The starting design is a nanobody, a single antibody domain, set against a DUF4174 domain-containing protein from Bacteriovoracales. Every structure here, and every verdict on binding, is computed rather than measured. Residues in both chains are numbered sequentially along the sequences shown.

Target sequence: MNSVILFSFLISGMLFSGEFRVIQCDETYHNLQSKVLKKNKFLAKDLKLQLQLKKEIQGCQLIGLDGGVKASSKKIFKLETLEALINSMPMRQAELREQGQNN

Starting nanobody sequence: QVQLVESGGGSVQAGGSLRLSCAASGNISTIAIMGWFRQGPGKEREGVASINIKFGFTYYTDSVKGRFTISQDNAKNTIYLQMNSLKPEDTAMYFCAGAKSPDDLRPLPGAYDYWGRGTQVTVSS

Computed backbone of the complex, before any changes:
């Protein structure tokens, strides 16, 4: 996915989307979502999840490695729901194949 | 093969409501995202709303947020678009579409594999 890497310098303290999946949450849910990620830090790291404050939205949304919007919620995400969604995606399947090759 | 059949289009006064339906049949297990698109006179086809079938997550283009609601009835293999507070600029041919890939909820026409024939919505001032 060459085009994803080329747009990695996007704004607002956001890490390169090609390296991390980003949960964006509004002011109401950002801290609550942070607590969920901290309680599950190994899984959050394995899924390459980062959290970002985004005041313009209502609730939270998930941005994938390719920059696509994968999910939205009026509140926070449960991490098991994110895991199931992310594991269903082609880019996650490719990621897991690369990890297996390095083992 | 997949067949998508829209219904519920028609004419309505500005401020009115319509509910569109899209019934899916065939090899529908391959569909990850369903969406609604529209094409006004002389305009490009544009995304309106989408829904991830398995997880129920939705997306709306800014021009319809708060007015339109996409929903699904999986028992009937049908999605709906409830359109409230209709404006003349909502006048368009509305298309149901299905995407095999779950990559992006933003309804981008090039990402969709299956298309219905469309249903006309006309909103008079």

In the modelled complex, the nanobody sits on the target through two loops, CDR2 and CDR3. From CDR2, binder Phe55 rests on target Ala84 and Leu85, while binder Phe57 nestles among target Ala71, Phe77, Thr81 and Leu85. The backbone of binder Thr58 hydrogen-bonds to target Ser72. From CDR3, binder Leu105 pairs backbone to backbone with target Val69 and covers Lys70 and Ala71. Binder Asp104 lies against target Gly68, and its side chain hydrogen-bonds to the backbone of Val69. Binder Arg106 also leans on Val69. Binder Asp103 hydrogen-bonds through its backbone to target Lys70, with its acidic side chain near target Asp66, which carries the same charge. This design is the first parent sequence; a variant takes over that role only when it is predicted to bind better.

Provided p.Arg106Leu is present, the binder's hold on the target is predicted to loosen greatly. The parent sequence stays. Arg106, in CDR3, rests on target Val69, but the model gives no reliable placement for the leucine. Leucine is greasy enough to suit valine, so that contact alone doesn't explain the loss; the missing positive charge may contribute.

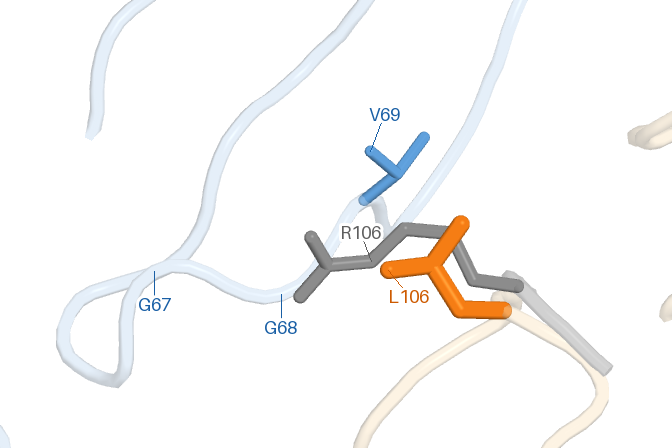
Close-up of p.Arg106Leu laid onto the parent's pose, with the old side chain gray, the new one orange and target residues Gly67, Gly68 and Val69 blue. In every panel, a dashed line is a polar contact in that particular model; the discussion ignores those that don't recur across predictions.

Predicted annotation for p.Asn52His: affinity-enhancing. The variant becomes the parent sequence. Position 52, in CDR2, sits at the edge of the interface, where asparagine only grazes target Leu85, and histidine does the same. The replacement trades a small polar side chain for a larger one with a ring, but the contacts don't show why that helps.

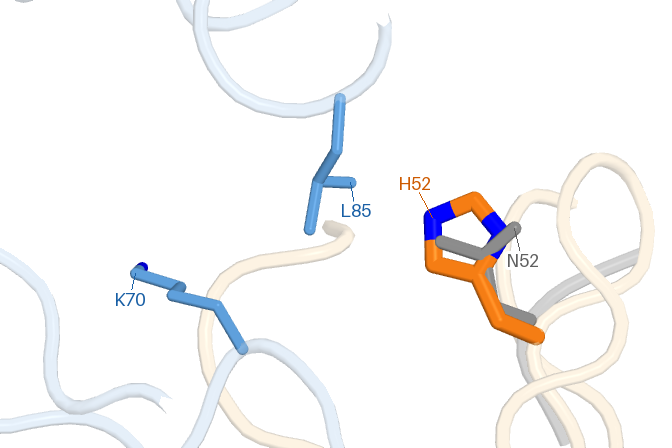
Close-up of p.Asn52His, with target residues Lys70 and Leu85.

With p.Thr30Ser and p.Ile53Val, this binder is predicted to grip the target about the same, so the parent sequence is kept. Thr30 is in CDR1 and Ile53 in CDR2, and neither has a lasting contact with the target before or after. Both replacements are also conservative: each removes a little carbon and keeps the side chain's character. A neutral result is what one would expect from small changes away from the interface.

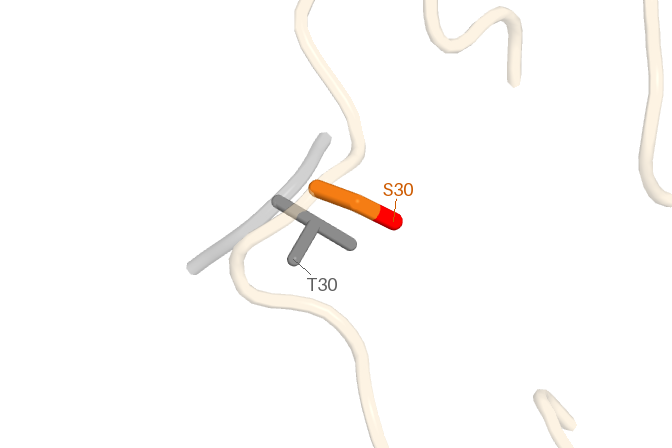
Close-up of p.Thr30Ser, where no target residue is near enough to be drawn.

Should p.Ile53Thr, p.Asp103Ile and p.Asp104Glu be adopted together, the target is predicted to be held more tightly. This variant becomes the parent sequence. In CDR3, Ile103 keeps the backbone hydrogen bond to target Lys70 and now lies against target Pro90, while neighbouring binder Pro102 gains contact with target Met89. Glu104 retains both the contact with Gly68 and the side-chain hydrogen bond to the backbone of Val69. Thr53 still touches nothing. Removing a negative charge from beside target Asp66 probably helps, though the three replacements are not tested separately.

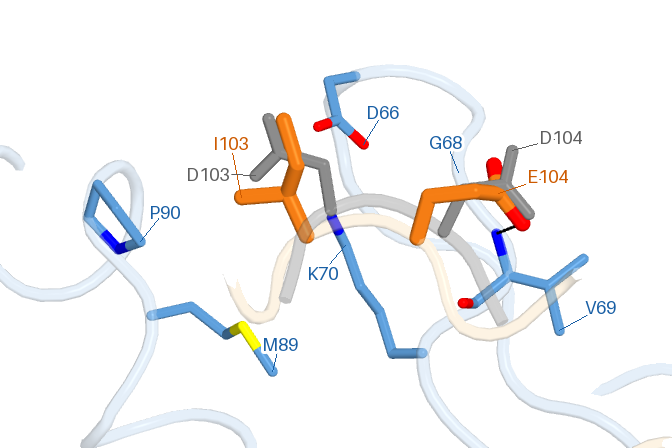
Close-up of p.Asp103Ile and p.Asp104Glu, with target residues Asp66, Val69, Lys70, Met89 and Pro90 among those drawn.

Provided p.Thr58Glu is present, the binder's hold on the target is predicted to tighten, and the variant becomes the parent sequence. Position 58, in CDR2, makes only a glancing contact with target Ser72, with threonine and glutamate alike. The replacement adds length and a negative charge, yet no new contact appears, so the gain has no visible explanation.

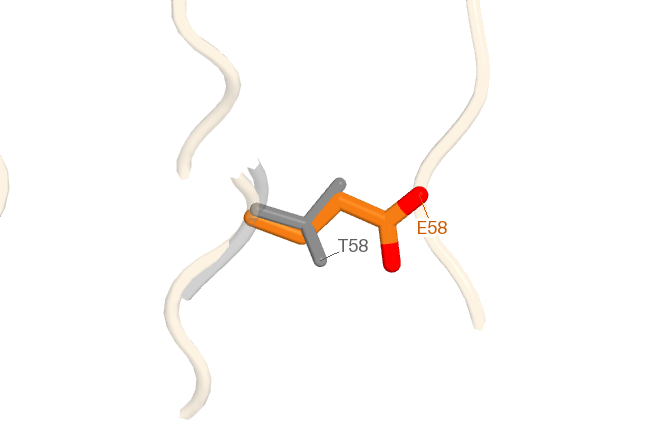
Close-up of p.Thr58Glu, where no target residue is near enough to be drawn.

Predicted annotation for p.Leu105Pro: strongly affinity-reducing. The parent sequence stays. Leu105 is central to CDR3: its backbone pairs with that of target Val69, and its side chain covers Val69, Lys70 and Ala71. No dependable pose emerges for proline. Proline is smaller than leucine and stiffens the backbone, which may disturb both kinds of contact.

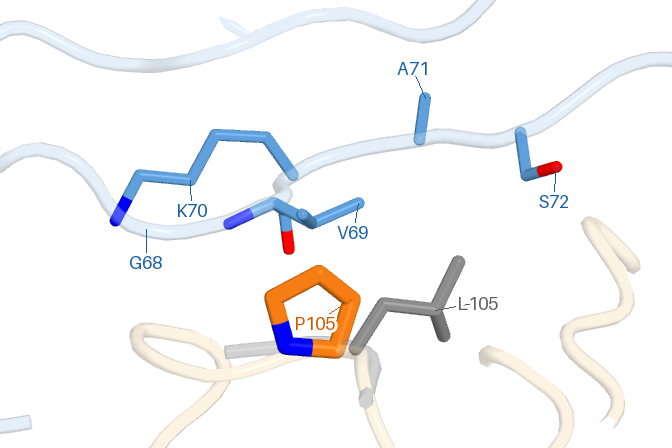
Close-up of p.Leu105Pro laid onto the parent's pose, with target residues Val69, Lys70 and Ala71 among those drawn.

With p.Phe57Ile, this binder is predicted to grip the target far worse, and the parent sequence is unchanged. Phe57, in CDR2, fills a mostly greasy site formed by target Ala71, Phe77, Thr81 and Leu85. Isoleucine is greasy too, but smaller and without an aromatic ring, so it probably fills this site poorly. The model can't place it with confidence.

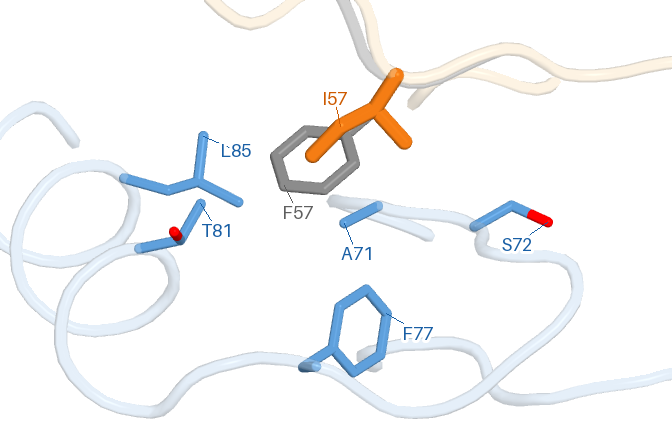
Close-up of p.Phe57Ile laid onto the parent's pose, with target residues Ala71, Phe77, Thr81 and Leu85 among those drawn.

Should p.Pro102Tyr, p.Ile103Glu and p.Glu104Trp be adopted together, the target is predicted to be held much more weakly. The parent sequence stays. All three positions are in CDR3. In the parent, Pro102 touches target Met89, Ile103 hydrogen-bonds through its backbone to Lys70, and Glu104 reaches Gly68 and the backbone of Val69. None of these contacts can be traced reliably in the variant. Glutamate at 103 restores a negative charge near target Asp66, a likely cost, but the shares of the three can't be separated.

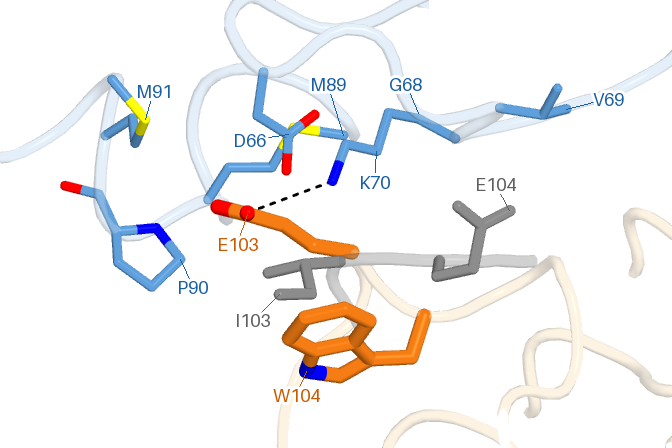
Close-up of p.Ile103Glu and p.Glu104Trp, with target residues Asp66, Gly68, Val69, Lys70 and Pro90 among those drawn.

Provided p.His52Glu is present, the binder's hold on the target is predicted to loosen greatly, so the parent sequence remains. His52 merely brushes target Leu85, and the glutamate has no trustworthy placement. A full negative charge gains nothing from a greasy leucine, which may be part of the problem, though so slight a contact hardly accounts for so large a loss.

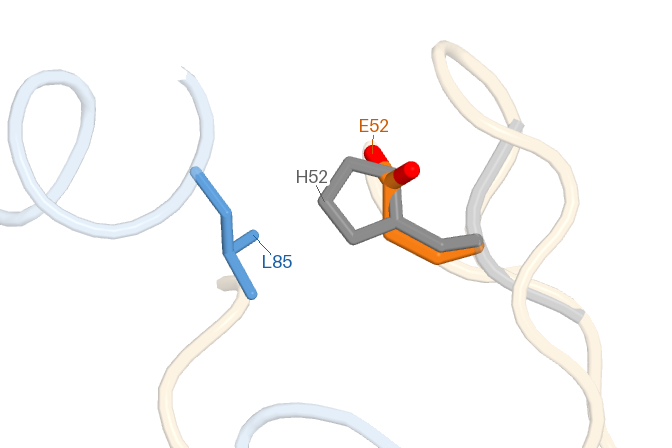
Close-up of p.His52Glu laid onto the parent's pose, with target residue Leu85.

Predicted annotation for p.His52Tyr, p.Phe55Gly and p.Tyr59Glu together: strongly affinity-reducing. The parent sequence stays. All three lie in CDR2. His52 grazes target Leu85, Phe55 covers Ala84 and Leu85, and Tyr59 rests on Val69; the variant yields no clear replacement for any of these. Glycine has no side chain to cover the greasy surface, and glutamate puts a charge beside valine. Either could be harmful, but the trio doesn't show which matters most.

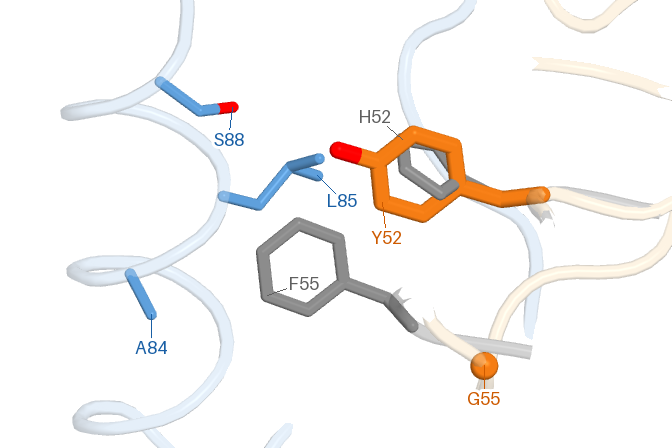
Close-up of p.His52Tyr and p.Phe55Gly laid onto the parent's pose, with target residues Ala84, Leu85 and Ser88.

With p.Phe57Leu and p.Tyr59Gly, this binder is predicted to grip the target far worse, and the parent sequence holds its place. Phe57 occupies the site lined by target Ala71, Phe77, Thr81 and Leu85, while Tyr59 leans on Val69. The pair removes two aromatic rings from CDR2, which probably leaves greasy surface poorly covered. The variant's own contacts are too uncertain to read, and the two effects remain entangled.

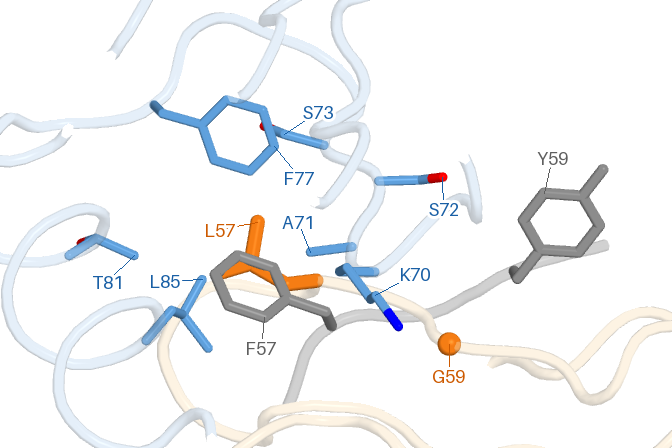
Close-up of p.Phe57Leu and p.Tyr59Gly, with target residues Ala71, Phe77, Thr81 and Leu85 among those drawn.

Should p.Phe57His, p.Glu104Val and p.Leu105Phe be adopted together, the target is predicted to be held much more weakly. The parent sequence stays. Histidine brings a polar ring to Phe57's greasy site. Valine can't make the side-chain hydrogen bond that Glu104 offers to the backbone of target Val69. Phenylalanine puts a bulkier group where Leu105 covers Val69, Lys70 and Ala71. The first two changes look the more costly on chemical grounds, but the model settles on no firm pose, and the blame can't be divided.

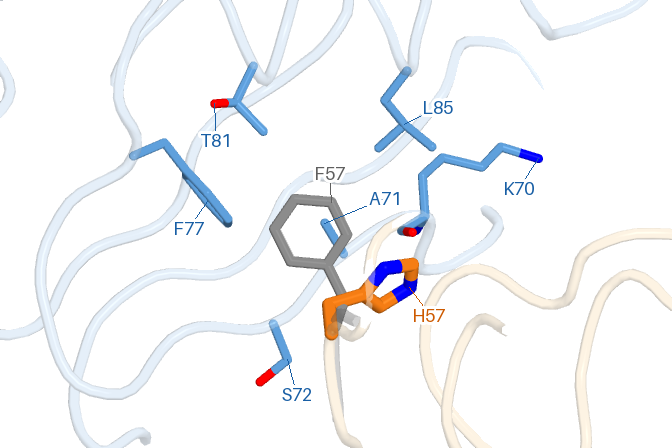
Close-up of p.Phe57His laid onto the parent's pose, with target residues Ala71, Phe77, Thr81 and Leu85 among those drawn.

Provided p.Phe57Tyr, p.Glu104Arg and p.Arg106Met are present, the binder's hold on the target is predicted to loosen greatly. The parent sequence is retained. Tyrosine keeps the ring at 57 but adds a polar hydroxyl in a mostly greasy site. Arginine reverses the charge at 104, where glutamate bonds to the backbone of target Val69, and methionine removes the positive charge at 106, beside the same valine. Any of these may hurt; their new contacts can't be read with confidence.

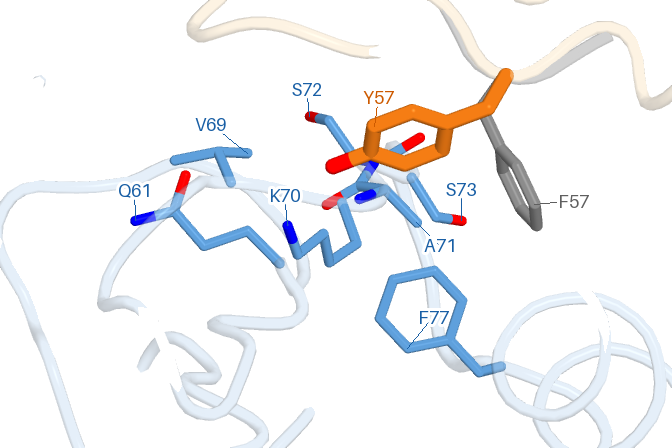
Close-up of p.Phe57Tyr laid onto the parent's pose, with target residues Val69, Lys70, Ala71 and Phe77 among those drawn.

Predicted annotation for p.His52Asn and p.Ala111Arg together: affinity-enhancing. The variant becomes the parent sequence. Asparagine returns to position 52 and, like histidine, only grazes target Leu85. Position 111, in CDR3, has no lasting target contact with either alanine or arginine. Elsewhere, binder Phe55 gains contact with target Ser88. Neither replacement can be credited alone, and the contacts don't reveal how the pair helps.

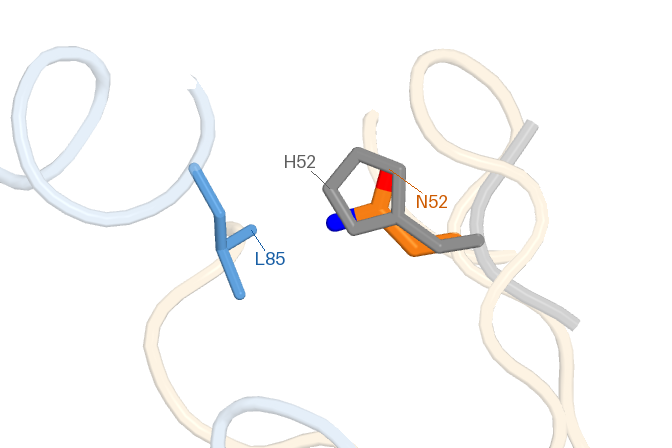
Close-up of p.His52Asn, with target residue Leu85.

With p.Phe57His, p.Pro102Glu and p.Leu105His, this binder is predicted to grip the target far worse, leaving the parent sequence in place. Each replacement puts a more polar side chain where a greasy one meets the target: Phe57 in its site around Phe77 and Leu85, Pro102 on Met89, and Leu105 over Val69, Lys70 and Ala71. That mismatch is a plausible cause, though no secure pose supports it and the three are not separated.

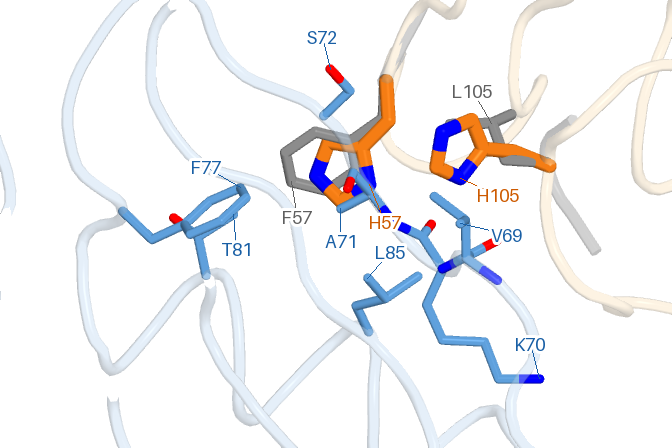
Close-up of p.Phe57His and p.Leu105His laid onto the parent's pose, with target residues Val69, Ala71, Phe77 and Leu85 among those drawn.

Should p.Phe55Tyr be adopted, the target is predicted to be held more weakly, and the parent sequence stays. Here the variant's contacts are readable. Tyrosine still covers target Ala84 and Leu85, and its side chain gains a hydrogen bond to the backbone of Ala84, but the contact with Ser88 is gone. An added hydrogen bond doesn't guarantee a better fit: the hydroxyl must also give up water, which may cost more than the bond returns.

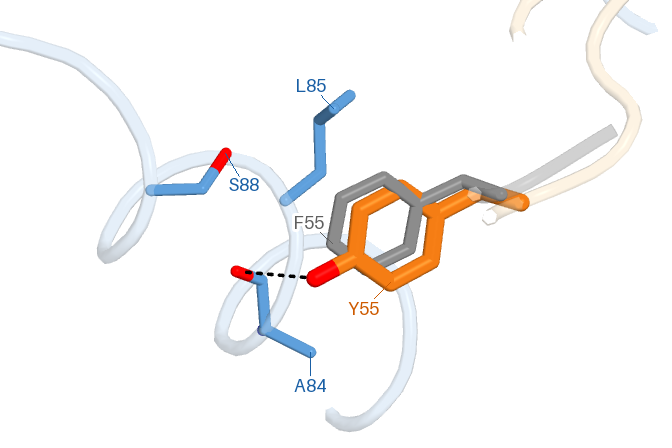
Close-up of p.Phe55Tyr, with target residues Ala84, Leu85 and Ser88.

The overall best is therefore the variant carrying p.Ile53Thr, p.Thr58Glu, p.Asp103Ile, p.Asp104Glu and p.Ala111Arg relative to the start, with asparagine again at position 52. It is predicted to bind far better than the starting design, and its modelled interface is confident.

Final nanobody sequence: QVQLVESGGGSVQAGGSLRLSCAASGNISTIAIMGWFRQGPGKEREGVASINTKFGFEYYTDSVKGRFTISQDNAKNTIYLQMNSLKPEDTAMYFCAGAKSPIELRPLPGRYDYWGRGTQVTVSS

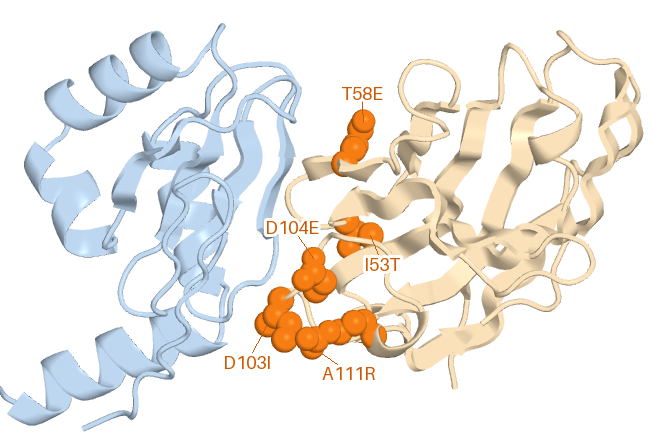
The whole final complex, with the target pale blue, the binder pale orange and the side chains that differ from the start shown as orange spheres.

What does this target want from a binder? The predictions favor a greasy, aromatic CDR2. Phenylalanine at 57 suits the site around target Ala71, Phe77, Thr81 and Leu85: isoleucine fails there alone, and leucine, histidine and tyrosine fail in company. Phenylalanine is also preferred at 55, over Ala84, Leu85 and Ser88, where even tyrosine is weaker. Tyrosine at 59 covers Val69 and is best kept, though its replacements are tested only in combinations.

In CDR3, the predictions favor leucine at 105, where proline is clearly harmful, and arginine at 106, where leucine is. An acidic side chain at 104 can bond to the backbone of Val69. At 103, a greasy residue near Pro90 looks better than an acidic one near Asp66, and proline at 102 suits Met89; the evidence for these three positions comes only from combined replacements.

At the edges, position 52 accepts asparagine or histidine but not glutamate, and glutamate is favored at 58. The benefit at 58 has no visible contact behind it, and that of arginine at 111 is neither explained nor isolated. Above all, the predictions advise against shrinking or polarizing the greasy core, and against placing negative charge near Asp66.